The starting design was a helical minibinder modelled against dihydrofolate reductase.

Target sequence: MRISIIAAMAEDRVIGIENRLPWSLPADMQWFRRHTLGKPVIMGRKTFESIGRPLPKRTNVVVTGDPSYRAEGCRVVHSIDAALEAAQPAEEVMVIGGATFYQQILPRADRLYLTRVHAVIEGDAWFPSIDSSEWRETEREERPADADNPHGMAFQVLERK

Starting binder: DEEEKLKELKKLLKKILELFNKKDGEDEIEEIIKEIRKMYKNGEITEQDILKVIIEVFAESGENPRAMLTFYVFVMDKIEEDD

Folding the sequences together gives this model.
């Protein structure tokens, strides 16, 4: 089973401020849906609470330290290993956030789906540092800003060497 | 015509968002989804139409972008179901 992370970040790897996304980018929304549809998704509790509902057509796995936490329509687990087991059987599992969970799972990830938002934005949450010697870029698509997308962005796929 | 269909789509999506944010009316949401699915499967509206209207609805509501992403995914996944 491939362990993949999907994340959008601004310059300096900023992924949020005050537990919310600092941008609205339709092209990124379509990228997210395209790469998560039909795959199990794994997320931390805060990310699930901001989503508010399980994503349809996907096994939804929520990771929390609270043994009494319940989320209807989700598989609630208490460790990374339990989350990966709860996602099986699958060819690929998608980690969708948040910042703390990205940091914990990155050493085990096989693939990164990244949106690089071309903007300098202040934030209080960051994607972990990516060691370029460990990762090979296999896909890249640059998009300029347009009427619906106020920032330009690059979509990347990175594979672990 | 196309403008009238987008007005109807906007009305339907606004209603789903009100129910979605209050976290009640699951059966009511599903009935509205069936109406949108019909328009989508018949080719009367496209994914780009849905996305554009969702952006308009969220701009009017003042909701944050994370809520919009979740809503977009929810609507699109539901209307692409085979039932």
């Amino acid at each position: 089973m491939r362990i993949s992370i999907i994340a959008a970040m601004a310059e300096d790897r900023v992924i949020g401020i005050e537990n919310r996304l600092p941008w609205s980018l339709p092209a990124d929304m379509q990228w997210f849906r395209r790469h998560t549809l039909g795959k199990p998704v794994i997320m931390g509790r805060k990310t699930f609470e901001s989503i508010g509902r399980p994503l349809p057509k996907r096994t939804n796995v929520v990771v929390t330290g609270d043994p009494s936490y319940r989320a209807e329509g989700c598989r609630v687990v208490h460790s990374i290993d339990a989350a990966l087991e709860a996602a099986q059987p699958a060819e690929e599992v998608m980690v969708i956030g948040g910042a703390t969970f990205y940091q914990q799972i990155l050493p085990r990830a096989d693939r990164l789906y990244l949106t690089r938002v071309h903007a300098v934005i202040e934030g209080d949450a960051w994607f972990p540092s990516i060691d370029s010697s460990e990762w090979r870029e296999t896909e890249r698509e640059e998009r300029p800003a347009d009427a619906d997308n106020p920032h330009g962005m690059a979509f990347q796929v990175l594979e672990r060497k | 015509d196309e403008e009238e269909k987008l007005k109807e789509l906007k009305k339907l999506l606004k209603k789903i968002l009100e129910l979605f944010n209050k976290k009640d009316g699951e059966d009511e949401i599903e009935e509205i989804i069936k109406e949108i699915r019909k328009m989508y499967k018949n080719g009367e509206i496209t994914e780009q139409d849905i996305l554009k209207v969702i952006i308009e609805v969220f701009a009017e509501s003042g909701e944050n972008p994370r809520a919009m992403l979740t809503f977009y995914v929810f609507v699109m996944d539901k209307i692409e179901e085979d039932d």

The binder's fourth helix made most of the contacts. Its L69, Y72 and V73 covered the target's M29, F32 and L55, while D77 formed salt bridges with the target's R33 and R58. From the third helix, L51 and I55 rested against the target's P26, and the binder's F20 and E26 met the target's R53. Every structure and binding outcome here was computed rather than measured.

## Variant 1: A67K, F74I

For the A67K/F74I variant, predicted binding improved, making it the best design so far. I74 kept the phenylalanine's contacts with the target's R53 and P56, so an aromatic ring seemed unnecessary. K67 only grazed the target's S50, and the binder's P65 left the target's W23 and S24. These contacts did not explain the gain.

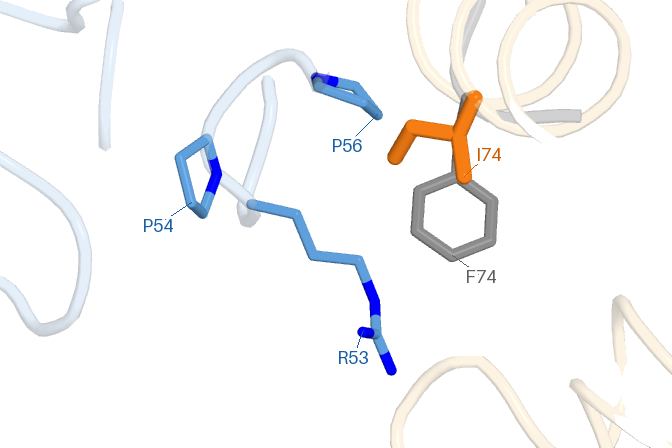
F74I near the target's R53, P54 and P56, with the old side chain gray, the new one orange and target residues blue. Each close-up shows one of several predicted models, with close polar atoms joined by dashes; some don't hold up in repeat predictions, and the text doesn't count them.

## Variant 2: T70A, E80A

With T70A and E80A installed, the design was predicted to be a roughly equivalent binder, and neither was kept. Alanine still packed against the target's I51 at position 70, but gave up the salt bridge from position 80 to the target's R33. That bridge appeared dispensable here.

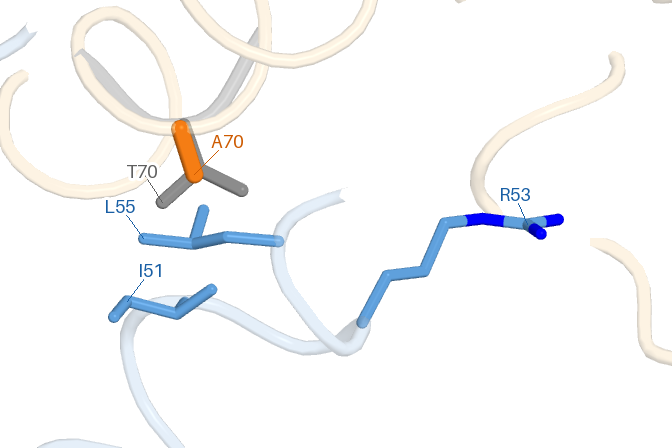
T70A beside the target's I51, R53 and L55.

## Variant 3: M76R, E81S

Once M76R and E81S were introduced, the modelled interaction weakened, and both were dropped. R76 still lay against the target's R33 but brought like charges together, a plausible cost, and the binder's E80 lost its bridge to that arginine. S81 retained little of the glutamate's contact with the target's K57.

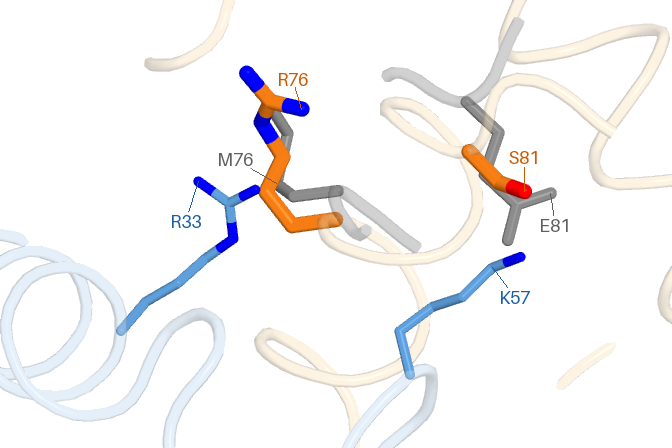
M76R and E81S with the target's R33 and K57.

## Variant 4: K5D, R66A, M68A

With K5D, R66A and M68A applied, predicted binding was enhanced, and all three entered the best design so far. Position 5 had no lasting target contact either way. R66 had reached the target's N19, R20, L21 and S50, whereas alanine kept only S50. A68 largely withdrew from the target's S24 and M29, and the binder's I55 picked up both. The binder's G62 also gained a backbone hydrogen bond to the target's R20. Trimming two long side chains may have let the binder settle better.

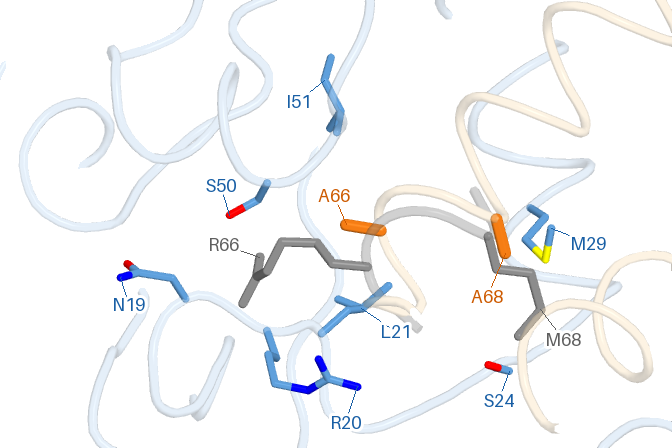
R66A and M68A among the target's N19, R20, L21, S24, M29 and S50.

## Variant 5: N64E, I74Q

The N64E/I74Q variant was predicted to bind far worse and was discarded. N64, in the loop before the fourth helix, had hydrogen-bonded to the backbone of the target's N19 and L21. Glutamate, normally unable to donate such bonds, lost both, and the binder's G62 and E63 lost theirs to the target's R20. Q74 bonded to the target's P54 backbone and kept P56, but left R53. Either replacement could have contributed.

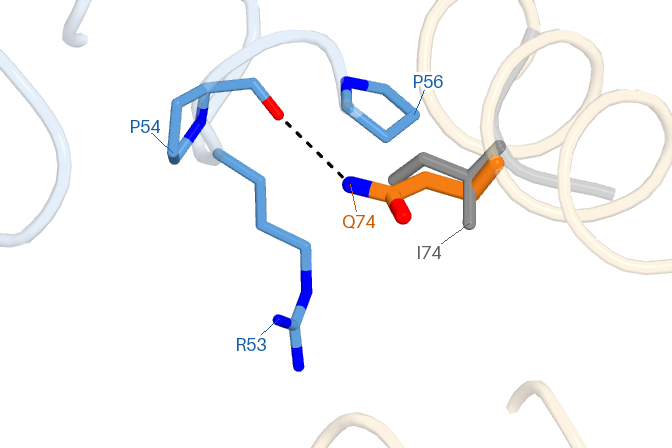
I74Q near the target's R53, P54 and P56.

## Variant 6: L51N, N64W, D77Y

For the L51N/N64W/D77Y variant, computed binding deteriorated sharply, and nothing was carried forward. N51 bonded to the target's P26 backbone but gave up leucine's packing on M29 and Q30. W64 lost the loop's hydrogen bonds. Y77 lay against the target's P56 and K57 but, being uncharged, could not replace the salt bridges to R33 and R58.

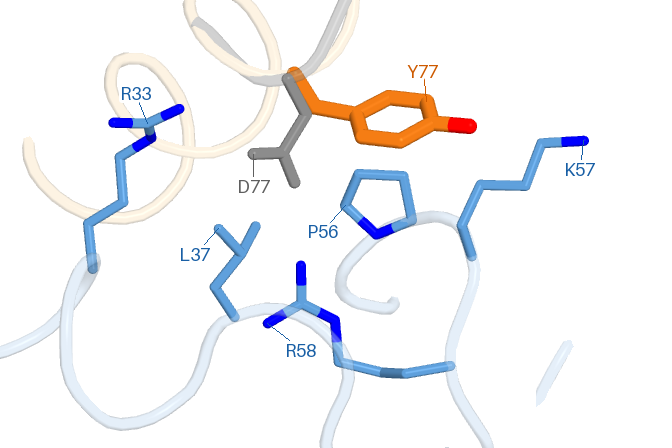
D77Y with the target's R33, P56, K57 and R58.

## Variant 7: A68G, I74L

With A68G and I74L installed, the design was expected to bind about equally well, and the best design so far stood. Glycine, like alanine, hardly reached the target's M29. L74 kept the target's P56 while losing R53, suggesting that proline was the more useful partner for this hydrophobic position.

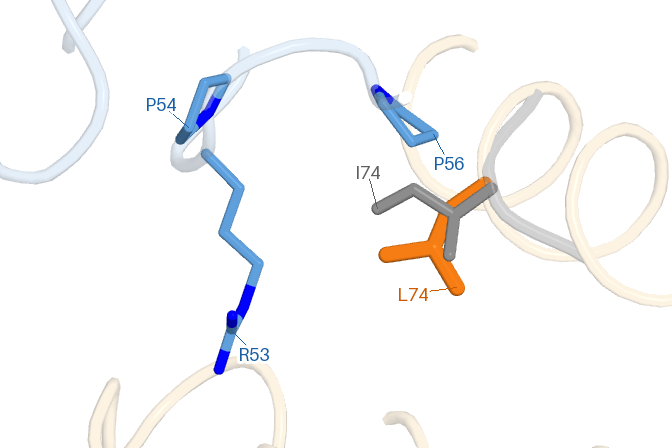
I74L near the target's R53, P54 and P56.

## Variant 8: F20H, Y72L

Once F20H and Y72L were introduced, the predicted interaction weakened greatly, and both were rejected. Y72 had spanned the target's M29, Q30 and R33, whereas the shorter leucine reached only M29. H20 stayed against the target's R53, but its backbone hydrogen bond disappeared. Losing tyrosine's broad face was a likely cost, though it was not tested alone.

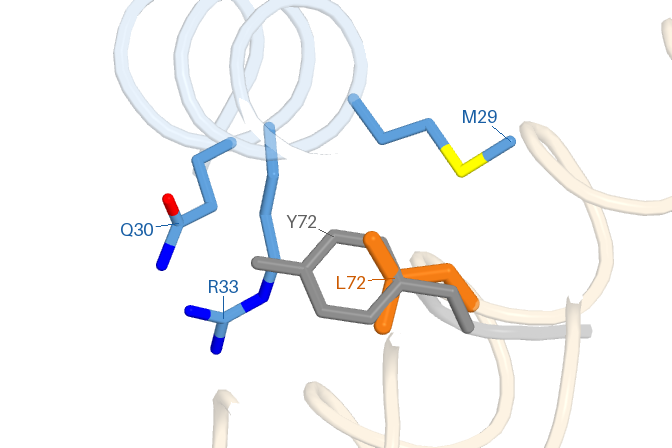
Y72L against the target's M29, Q30 and R33.

## Variant 9: G62Q, A68L

With G62Q and A68L applied, modelled binding was greatly reduced, so neither was retained. L68 packed on the target's M29 as the binder's I55 lost it. Q62 made no stable contact, the bonds from positions 62 and 63 to the target's R20 vanished, and N64 let go of the target's L21 backbone. The loop may have needed a conformation that glycine adopts easily, or leucine may have shifted the fit.

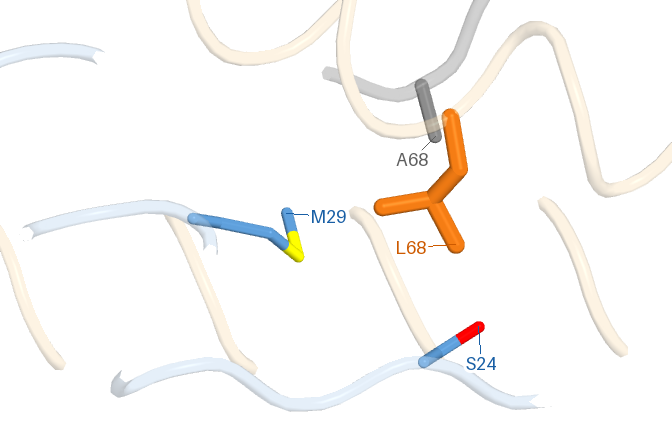
A68L beside the target's S24 and M29.

## Variant 10: N64M, V73S, M76Q

The N64M/V73S/M76Q variant was predicted to bind much worse and was set aside. M64 touched the target's R20, but the loop's hydrogen bonds were gone. Small, polar S73 gave up valine's hydrophobic packing on the target's F32 and scarcely reached R33 or L55. Q76 kept methionine's contact with R33, making the other two replacements likelier causes.

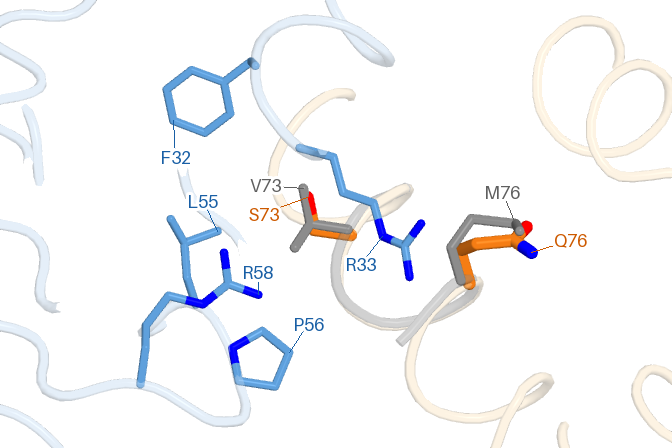
V73S and M76Q with the target's F32, R33 and L55.

## Variant 11: E63I, L69I

For the E63I/L69I variant, predicted binding stayed about the same, and neither was adopted. I69 covered the target's M29 and F32 as leucine had, consistent with a patch that accepts either shape. I63 lost the backbone bond to the target's R20, so that single loop bond seemed expendable.

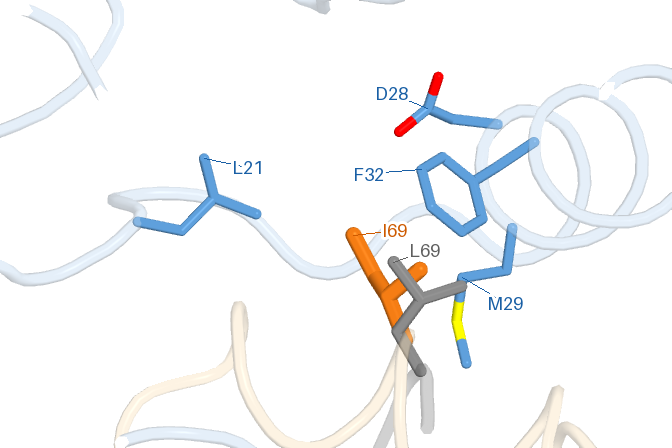
L69I among the target's L21, D28, M29 and F32.

## Variant 12: K52R, K78F

With K52R and K78F installed, the design was predicted to be a superior binder and became the best design so far. K52 had simply touched the target's D148, while arginine's longer reach added a salt bridge. K78 had no persistent contact by this stage, but F78 packed on the target's P56 and K57. The binder's L19 and M76 also gained backbone bonds to the target's R53 and R33, respectively. Either replacement, or both, could explain the gain.

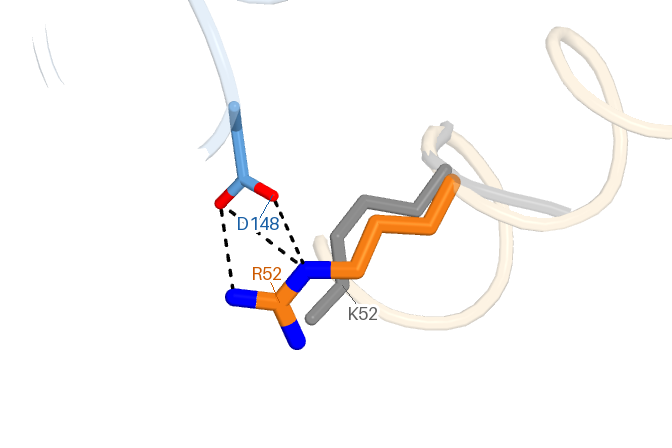
K52R beside the target's D148.

## Variant 13: R52N, N64L

Once R52N and N64L were introduced, the computed interaction weakened, and both were dropped. Neutral N52 reduced the salt bridge with the target's D148 to a hydrogen bond. L64 touched the target's R20, but its hydrocarbon side chain could not bond to the backbone of N19 or L21.

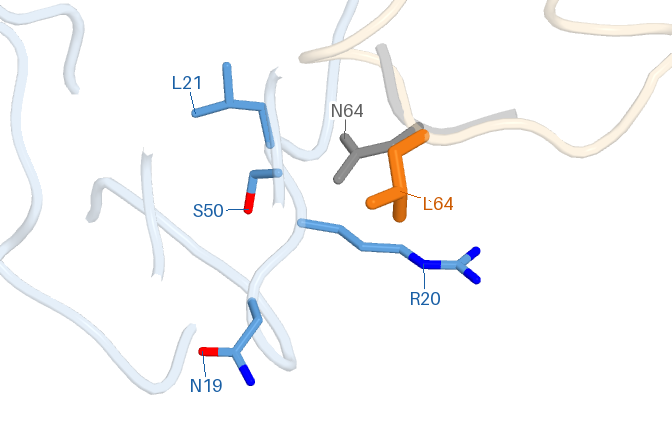
N64L with the target's N19, R20, L21 and S50.

## Variant 14: Q48Y, P65W

With Q48Y and P65W applied, predicted binding was reduced, and neither was kept. Y48 traded a hydrogen bond with the target's Q30 for one with D148. W65 extended proline's contact with the target's L21 to W23 and S24, but the binder's I55 lost S24 and A66 lost the target's I51. The added bulk may have displaced existing contacts.

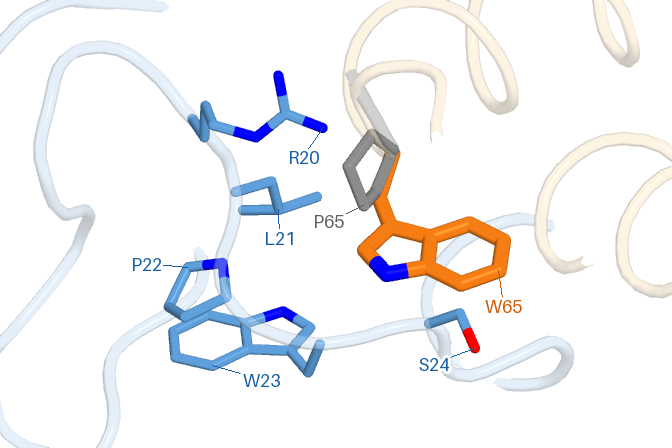
P65W near the target's L21, W23 and S24.

## Variant 15: E47L, N64D, D77I

The E47L/N64D/D77I variant was expected to bind far worse and was discarded. L47 lost a hydrogen bond to the target's Q30. D64 kept the bond to the target's L21 and added one to S50, but lost N19. I77 gave up both salt bridges to the target's R33 and R58. With the loop partly preserved, the missing charge at 77 was a plausible major cost.

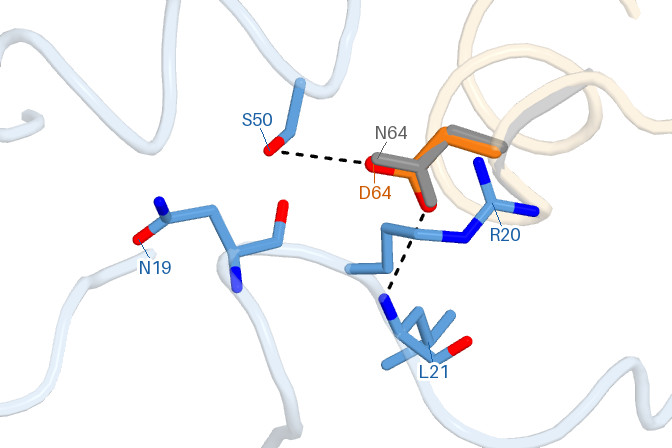
N64D with the target's N19, R20, L21 and S50.

## Variant 16: A66W, K67G

For the A66W/K67G variant, modelled binding deteriorated, and both were rejected. W66 added the target's L21 and T47 to alanine's contacts with S50 and I51. G67 lost the packing on I51 that lysine had by then acquired, and the binder's L19 and T70 lost contacts with the target's R53. Crowding by tryptophan or a helix loosened by glycine could have been responsible.

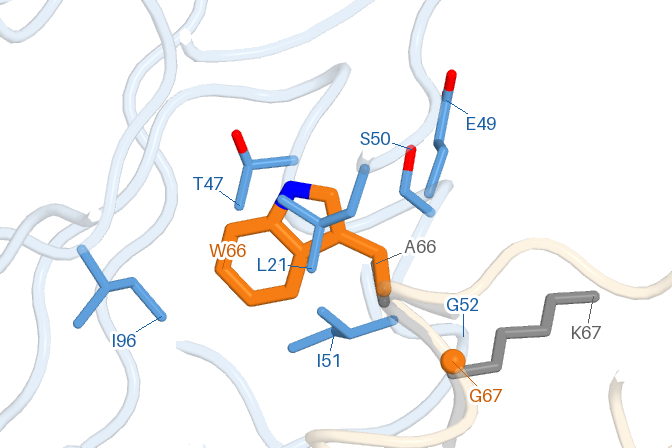
A66W and K67G among the target's L21, T47, S50 and I51.

## Variant 17: D24E, R37K

With D24E and R37K installed, the design was predicted to be a comparable binder, and neither was carried forward. Both preserved charge. E24 lost a backbone bond to the target's R53 at little apparent cost, and position 37 made no sustained contact with either side chain.

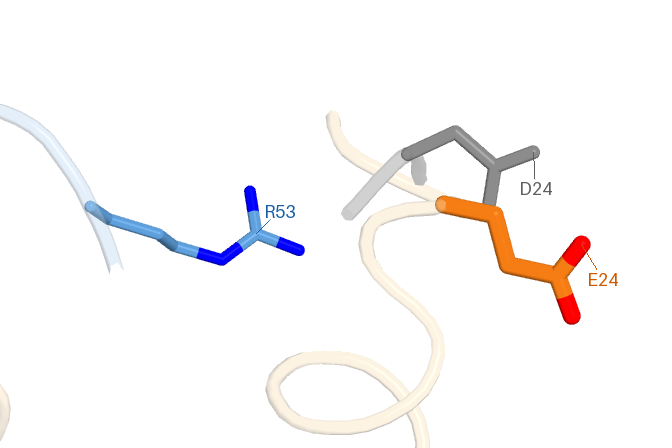
D24E beside the target's R53.

## The final design and what the target wants

Variant 12 was the best overall, carrying K5D, K52R, R66A, A67K, M68A, F74I and K78F. It had a confidently modelled interface and was predicted to bind far better than the starting design.

Final binder: DEEEDLKELKKLLKKILELFNKKDGEDEIEEIIKEIRKMYKNGEITEQDILRVIIEVFAESGENPAKALTFYVIVMDFIEEDD

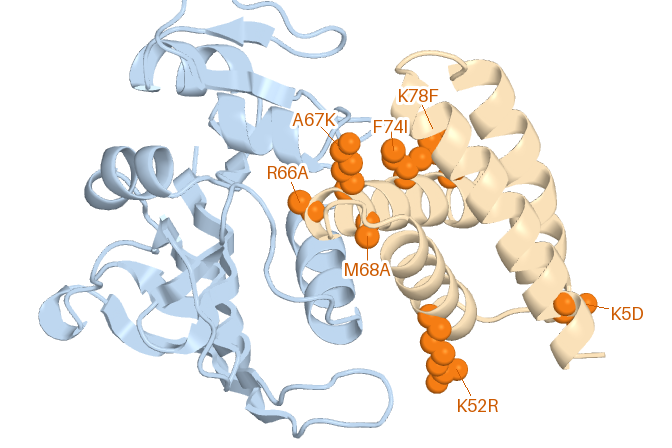
The final complex, with the target pale blue, the binder pale orange and side chains that differ from the start as orange spheres.

Because replacements always came in groups, single-position preferences were inferences. The predictions favored a hydrophobic core over the target's M29, F32 and L55: binder L51, leucine or isoleucine at 69, a broad aromatic at 72 and valine at 73. Isoleucine or leucine at 74 and phenylalanine at 78 suited the target's P56.

Around that core, they favored binder D77 against the target's R33 and R58, binder R52 against the target's D148, and a loop with G62 and N64 bonded to the target's N19–L21 stretch. Every variant that replaced N64 or D77 was predicted to bind worse.

Small residues were preferred at binder positions 66 and 68. The predictions argued against added bulk there or at 65, polar replacements in the core, and a positive charge at 76 beside the target's R33.